# Nanobody contacts on a molybdopterin synthase sulfur carrier subunit

The site chosen on the bacterial molybdopterin synthase sulfur carrier subunit posed a mixed chemical problem. Aromatic and aliphatic side chains lay beside acidic residues and exposed backbone, so a binder had to cover nonpolar surface while accommodating the polar groups around it. The structures described here were computed, and every statement about binding is a prediction from a modelled interface, not a measurement.

Target sequence: MKQIKMLYFAKLKEETGVDSETVSTSAHTAANLYDELRDRYLFSLDSSVTQVAINEEFATMNTELTDGDQVVFIPPVAGG

Starting nanobody: EVQLVESGGGLVQAGGSLRLSCVASGITIRHDVLAWYRQPPGNERDWVATIVGRSLRYADSVKGRFTVSRDNAKNTLYLQMNSLEPEDTATYYCWDVKYDIWGQGTLVTVSS

Residues were numbered sequentially along each chain, without an antibody numbering scheme. All mutations were in the nanobody, and each mutant was compared with the parent sequence, meaning the best design up to that point.

In the starting model, the nanobody's CDR2 loop lay against target Ala53 and the stretch from Glu56 to Ala59. Val33 in CDR1 touched target Phe9 and Ile74, CDR3 covered target Phe9, Ala10 and Val77, and framework residues Tyr37 and Trp102 also met target Val77.

## CDR2 and the edge of CDR3

The first mutant was R57N+D100E. Arg57 in CDR2 had rested on target Phe58 and hydrogen-bonded to the backbone of target Ala59, while Asp100 in CDR3 had touched target Ala10, near the like charge of target Glu14. The mutant was predicted to bind far worse. Asn57 kept the ring contact but bonded to target Gln51 instead, and framework Trp47 also reached that glutamine. Glu100 remained near the target's acid. Val33 lost target Phe9 and Trp95 lost target Ala10, suggesting looser nonpolar packing, although neither mutation could be blamed separately.

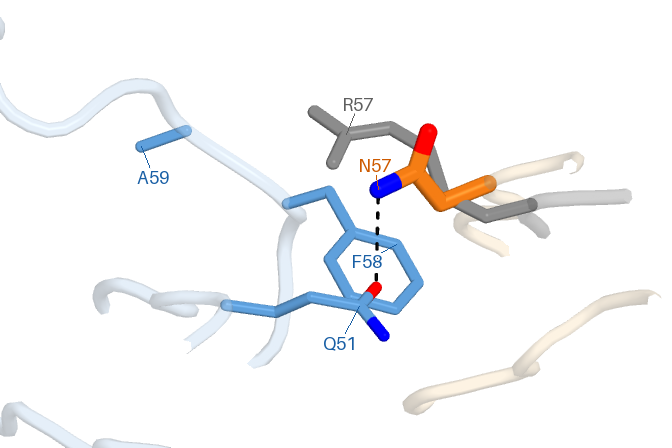
Close-up of R57N with target Gln51, Phe58 and Ala59, showing the old side chain in gray, the new one in orange and the target's residues in blue. Only one of the repeated predictions is pictured each time, with dashes for its possible hydrogen bonds; a bond that most other predictions lack is treated as absent in the text.

V52I+R57N+D100E combined the same pair with a change at Val52, which had contacted target Ala53, Glu56 and Phe58 from CDR2. It came out behind the parent sequence in the prediction, though by less than the pair alone. Ile52 had the same partners as valine, and positions 57 and 100 behaved as before. Trp95 again lost target Ala10, but Val33 held on to target Phe9. Only V52I distinguished the two mutants, so isoleucine appeared helpful in this background, perhaps because its extra carbon filled the space better.

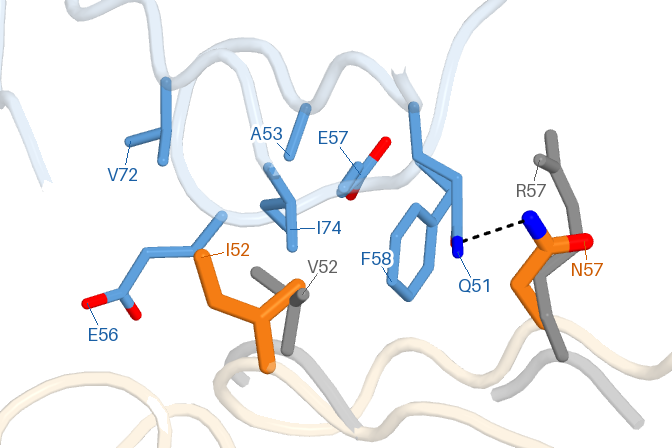
Close-up of V52I and R57N with target Gln51, Ala53, Glu56, Glu57, Phe58, Val72 and Ile74.

In S55L+R57K+V97I, Arg57 was changed together with Ser55, which had lain against target Glu57 and Phe58 and bonded to the latter's backbone, and Val97, which had touched target Phe9 from CDR3. By the model, this mutant was much less likely to bind. It could not be placed reliably on the target. Leucine's lack of a hydrogen-bonding side chain was one possible cause, but there were no dependable contacts to test that idea.

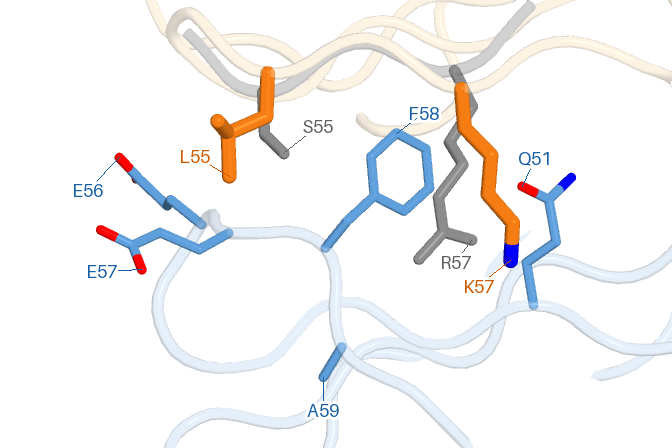
Close-up of S55L and R57K with target Gln51, Glu56, Glu57, Phe58 and Ala59.

G53S+R57N paired the asparagine with a change at Gly53, a CDR2 residue that had only grazed target Glu56. The combination was predicted to be helpful and became the parent sequence. Ser53 now packed against that glutamate, while Asn57 and Trp47 again engaged target Gln51. Small polar side chains plausibly suited this polar border, though the credit could not be divided between them.

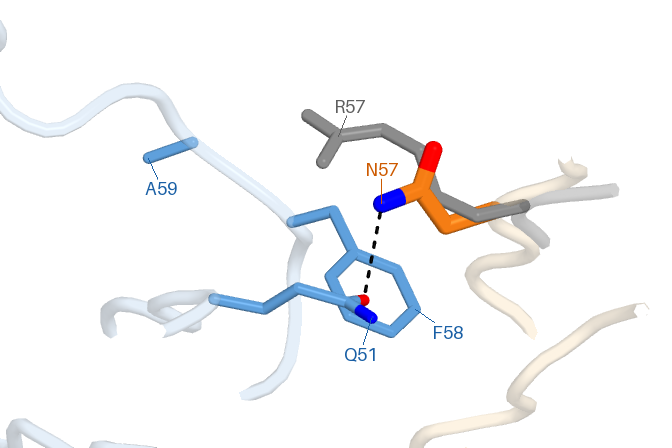
Close-up of R57N with target Gln51, Phe58 and Ala59.

I51Y+S53T+N57T altered both new residues, with their contacts to target Glu56, Gln51 and Phe58, along with Ile51, which had scarcely reached target Phe58. The mutant was expected to be a much weaker binder, and no trustworthy complex emerged. Position 51 usually faces into a nanobody's fold, so tyrosine may have disturbed CDR2, but the cause remained unresolved.

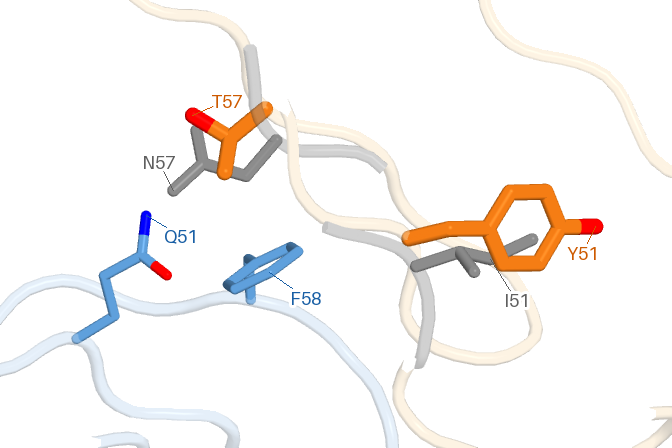
Close-up of N57T and I51Y with target Gln51 and Phe58.

## Nonpolar contacts around target Phe9 and Phe58

V97I+D100E lengthened two CDR3 side chains, Val97 on target Phe9 and Asp100 on target Ala10. It fell far behind in the prediction. Ile97 additionally reached target Ile74, and Glu100 stayed close to target Glu14. As in the first mutant, Val33 lost target Phe9 and Trp95 lost target Ala10. The added bulk may have displaced neighboring residues in this background.

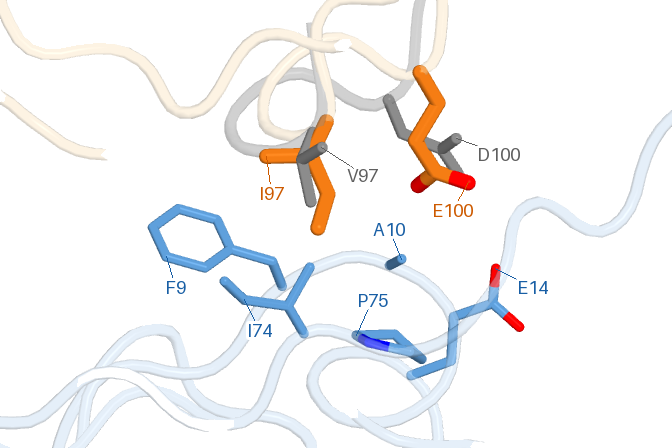
Close-up of V97I and D100E with target Phe9, Ala10, Glu14, Ile74 and Pro75.

N57R+V97L+D100R restored arginine in place of the asparagine bonded to target Gln51, enlarged the valine on target Phe9 and reversed the charge near target Glu14. Much worse binding was predicted. The model found no convincing arrangement of the two proteins, so it could not show whether Arg100 would pair with the target's glutamate.

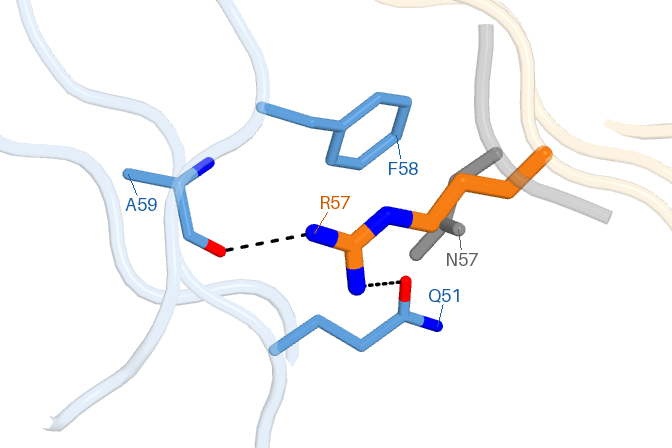
Close-up of N57R with target Gln51, Phe58 and Ala59.

V33I+V52I+L56I introduced isoleucine at three positions. Val33 had touched target Phe9 and Ile74, Val52 had touched target Ala53, Glu56 and Phe58, and Leu56 in CDR2 had only brushed target Phe58. This mutant was expected to be a stronger binder, and all three mutations were carried forward. Each residue kept its partners. Slightly fuller packing at positions 33 and 52 was a reasonable explanation, consistent with the earlier effect of V52I, but the individual contributions were not separated here.

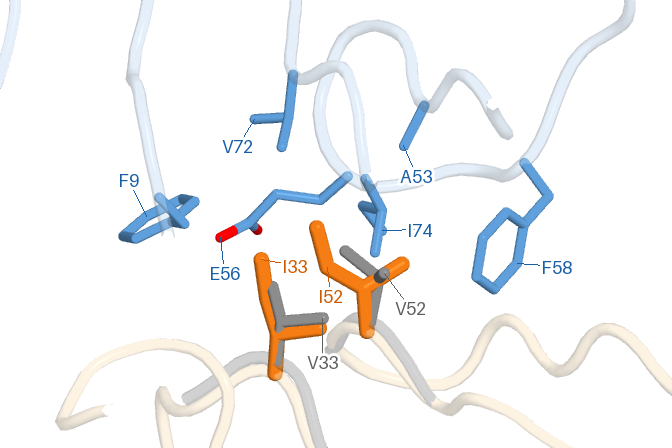
Close-up of V52I and V33I with target Phe9, Ala53, Glu56, Phe58, Val72 and Ile74.

N57R+V97F+K98R replaced Asn57, at target Gln51 and Phe58, and the CDR3 residues Val97 and Lys98, both on target Phe9. The model rated it far less likely to bind. Arg57 kept the asparagine's partners and regained the backbone bond to target Ala59, Arg98 stayed on target Phe9, and Phe97 spread onto target Ala10, Ile74 and Pro75. However, Ile33 lost target Phe9, Trp47 lost target Gln51, and Tyr37 no longer bonded to the backbone of target Val77. The larger residues seemed to gain contacts at the expense of established ones.

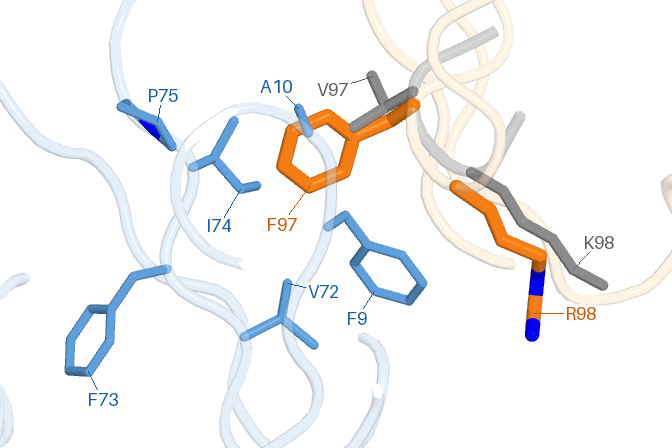
Close-up of V97F and K98R with target Phe9, Ala10, Val72, Phe73, Ile74 and Pro75.

W95V+D100E shrank Trp95, which had covered target Ala10 and Val77 from CDR3, and extended Asp100, which now only lay near target Glu14. The pair was predicted to be harmless but brought no gain, and the parent sequence was retained. Val95 kept target Val77, while Glu100 touched target Ala10 and remained near the like charge. Val97 shifted from target Phe9 to Val77, Tyr37 lost its packing on that valine, and Trp102 reached target Gly79. Gains and losses apparently balanced.

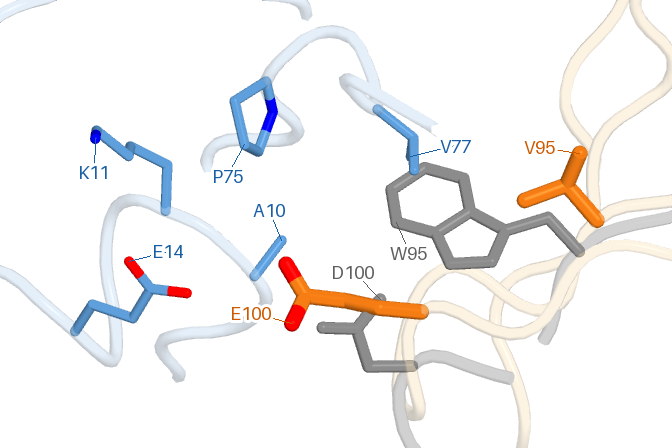
Close-up of D100E and W95V with target Ala10, Lys11, Glu14, Pro75 and Val77.

## CDR2 along the target's acidic loop

S55D+N57D+K98R changed Ser55, which had touched target Glu57 and bonded to the Phe58 backbone, together with Asn57 at target Gln51 and Phe58 and Lys98 on target Phe9. The mutant was predicted to bind worse. Those contacts all survived, and Asp55 added packing on target Phe58, Thr50 a bond to target Gln51, and Val97 a contact with target Ile74. The contacts therefore did not explain the decline. Repulsion between the new aspartates and target Glu56 and Glu57 was a plausible cause.

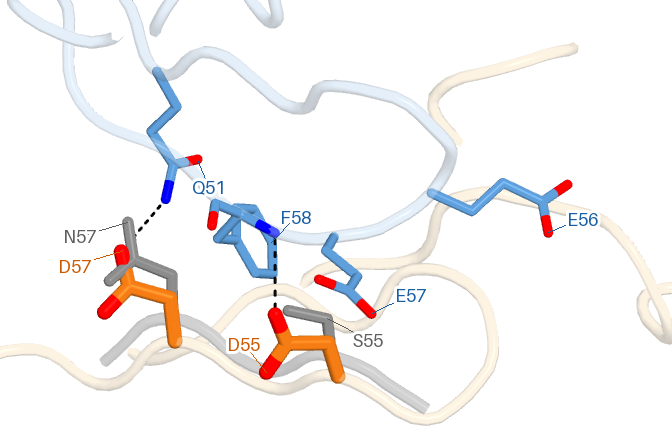
Close-up of S55D and N57D with target Gln51, Glu56, Glu57 and Phe58.

T50L+I52N+N57L redistributed polarity across CDR2. Thr50, Ile52 and Asn57 had all rested on target Phe58, with Ile52 also on target Ala53 and Glu56 and Asn57 bonded to target Gln51. The set was predicted to be very harmful. Leu50 reached target Gln51 and Ile74, but Leu57 offered no hydrogen bond and Tyr37 lost its bond to target Val77. Asn52 left target Ala53 and bonded to the backbone of target Glu56, where Ser53 traded packing for a hydrogen bond and Arg54 made contact. The new polar interactions apparently could not make up for those given up elsewhere.

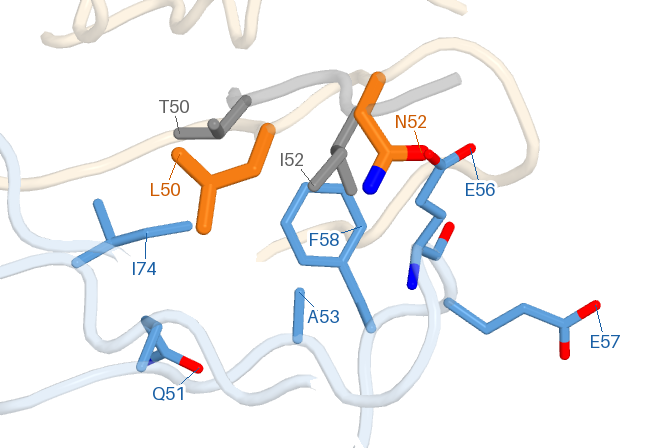
Close-up of I52N and T50L with target Gln51, Ala53, Glu56, Glu57, Phe58 and Ile74.

S53T+S55D+K98Q altered the serines facing target Glu56 and Glu57 and the lysine on target Phe9. In the prediction, it came out far behind. Asp55 preserved the backbone bond and packed on target Phe58, Gln98 stayed on target Phe9, and Thr50 bonded to target Gln51. Thr53, however, made only marginal contact, and Ile52 lost target Ala53. A poorer CDR2 fit and an added acid beside the target's glutamates may both have contributed.

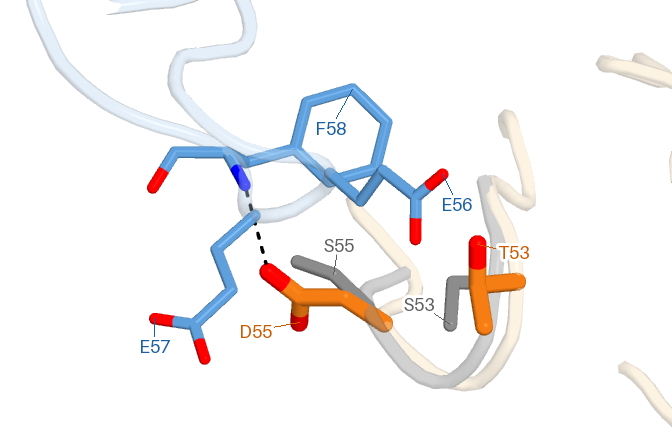
Close-up of S55D and S53T with target Glu56, Glu57 and Phe58.

T50H+I52L+S53P replaced Thr50 on target Phe58, Ile52 on target Ala53, Glu56 and Phe58, and Ser53 on target Glu56. A much weaker binder was expected from the model. His50 bonded to target Gln51 and reached Ile74, but Leu52 touched only target Glu57 and Phe58, and Pro53 had no lasting contact. Ser55 moved from target Glu57 onto Phe58 and lost its backbone bond. The loop seemed to have shifted, possibly because of proline's rigidity or leucine's different branching.

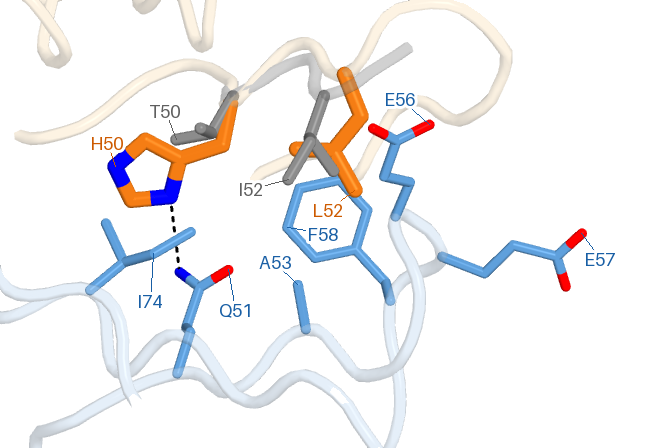
Close-up of I52L and T50H with target Gln51, Ala53, Glu56, Glu57, Phe58 and Ile74.

## CDR1 and CDR3 around target Phe9

I33M+I51S removed the branched side chains of Ile33, on target Phe9 and Ile74, and Ile51, at the fringe of target Phe58. This mutant was predicted to bind much worse. Met33 kept both partners and added target Val72, whereas Ser51 made no steady contact and Ile52 lost target Ala53. Serine may have supported CDR2 less well, although a cost from the more flexible methionine could not be excluded.

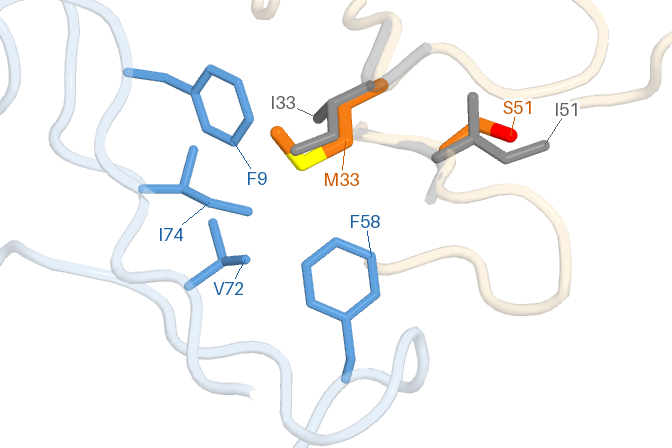
Close-up of I33M and I51S with target Phe9, Phe58, Val72 and Ile74.

W95V+V97Y moved aromatic bulk along CDR3, from Trp95 on target Ala10 and Val77 to the position of Val97 on target Phe9. It was less likely to bind, by the model. Tyr97 touched target Phe9, Ile74 and Val77 and bonded to the Pro75 backbone, and framework Arg45 reached target Gly79. Val95 nearly left the interface, and Lys98 lost target Phe9. Because W95V had been tolerated alongside D100E, tyrosine was the likelier burden, though it was not tested alone.

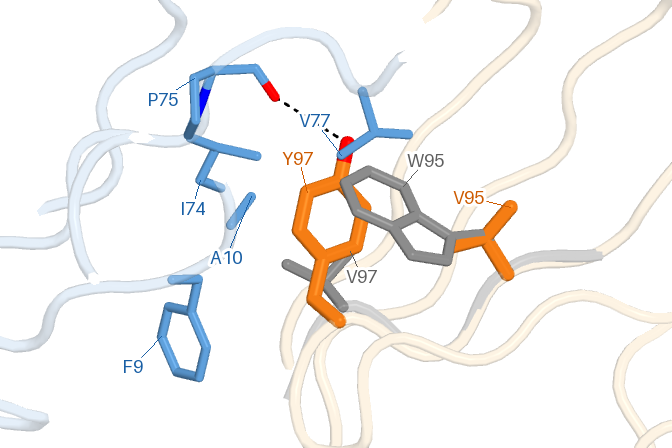
Close-up of V97Y and W95V with target Phe9, Ala10, Ile74, Pro75 and Val77.

T28S+K98N+D100E changed Thr28 in CDR1, which had no stable target contact, Lys98 on target Phe9, and Asp100 near target Glu14. The mutant came out ahead in the prediction and became the parent sequence. Ser28 stayed off the interface, Asn98 kept target Phe9, and Thr50 bonded to target Gln51. Glu100 took up target Ala10 as Trp95 released it and, unlike in earlier mutants, was clear of target Glu14. Relief of that repulsion may have helped, but the mixed history of D100E suggested that it depended on the accompanying residues.

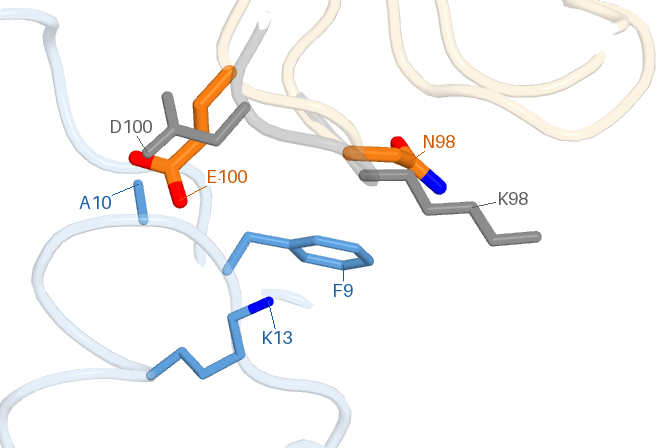
Close-up of D100E and K98N with target Phe9, Ala10 and Lys13.

## The assembled interface

The best design overall carried T28S+V33I+V52I+G53S+L56I+R57N+K98N+D100E. It was predicted to bind far better than the starting nanobody, and its interface was modelled with confidence.

Final nanobody: EVQLVESGGGLVQAGGSLRLSCVASGISIRHDILAWYRQPPGNERDWVATIISRSINYADSVKGRFTVSRDNAKNTLYLQMNSLEPEDTATYYCWDVNYEIWGQGTLVTVSS

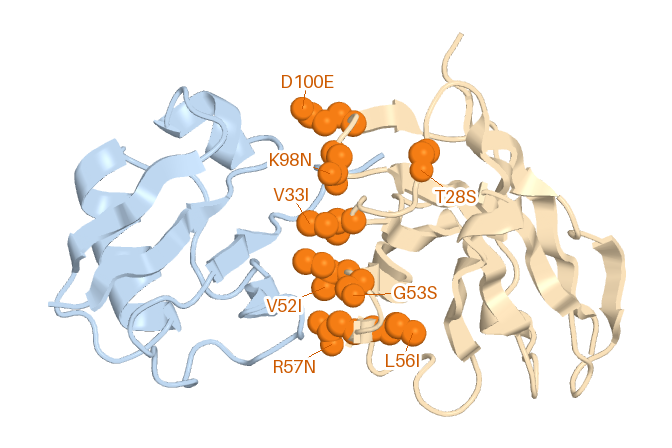
The whole final complex, with the target in pale blue, the nanobody in pale orange and the side chains that differ from the start as orange spheres.

The predictions favored compact, branched nonpolar side chains against the target's aromatic residues: Ile33 on target Phe9 and Ile74, Val97 on target Phe9, and Ile52 on target Ala53 and Phe58. Nanobody Tyr37, Trp95 and Trp102 surrounded target Val77, with Tyr37 bonding to its backbone, although position 95 tolerated valine in one combination.

At the polar border, the model preferred small, neutral hydrogen-bonding residues. Thr50 and Asn57 bonded to target Gln51 beside Trp47, while Ser53 and Ser55 lined the acidic loop, the latter bonding to the backbone of target Phe58. In CDR3, Asn98 on target Phe9 and Glu100 on target Ala10 were favored in a design that kept the acid away from target Glu14.

The predictions argued against enlarging Val97, replacing Ile51 or Thr50, and placing aspartates in CDR2 near the target's glutamates. All of these changes were tested only in combinations, so they are cautions rather than firm rules. Across the series, reaching additional target residues did not by itself improve predicted binding, and the favored designs made modest changes that left most existing packing and hydrogen bonds intact.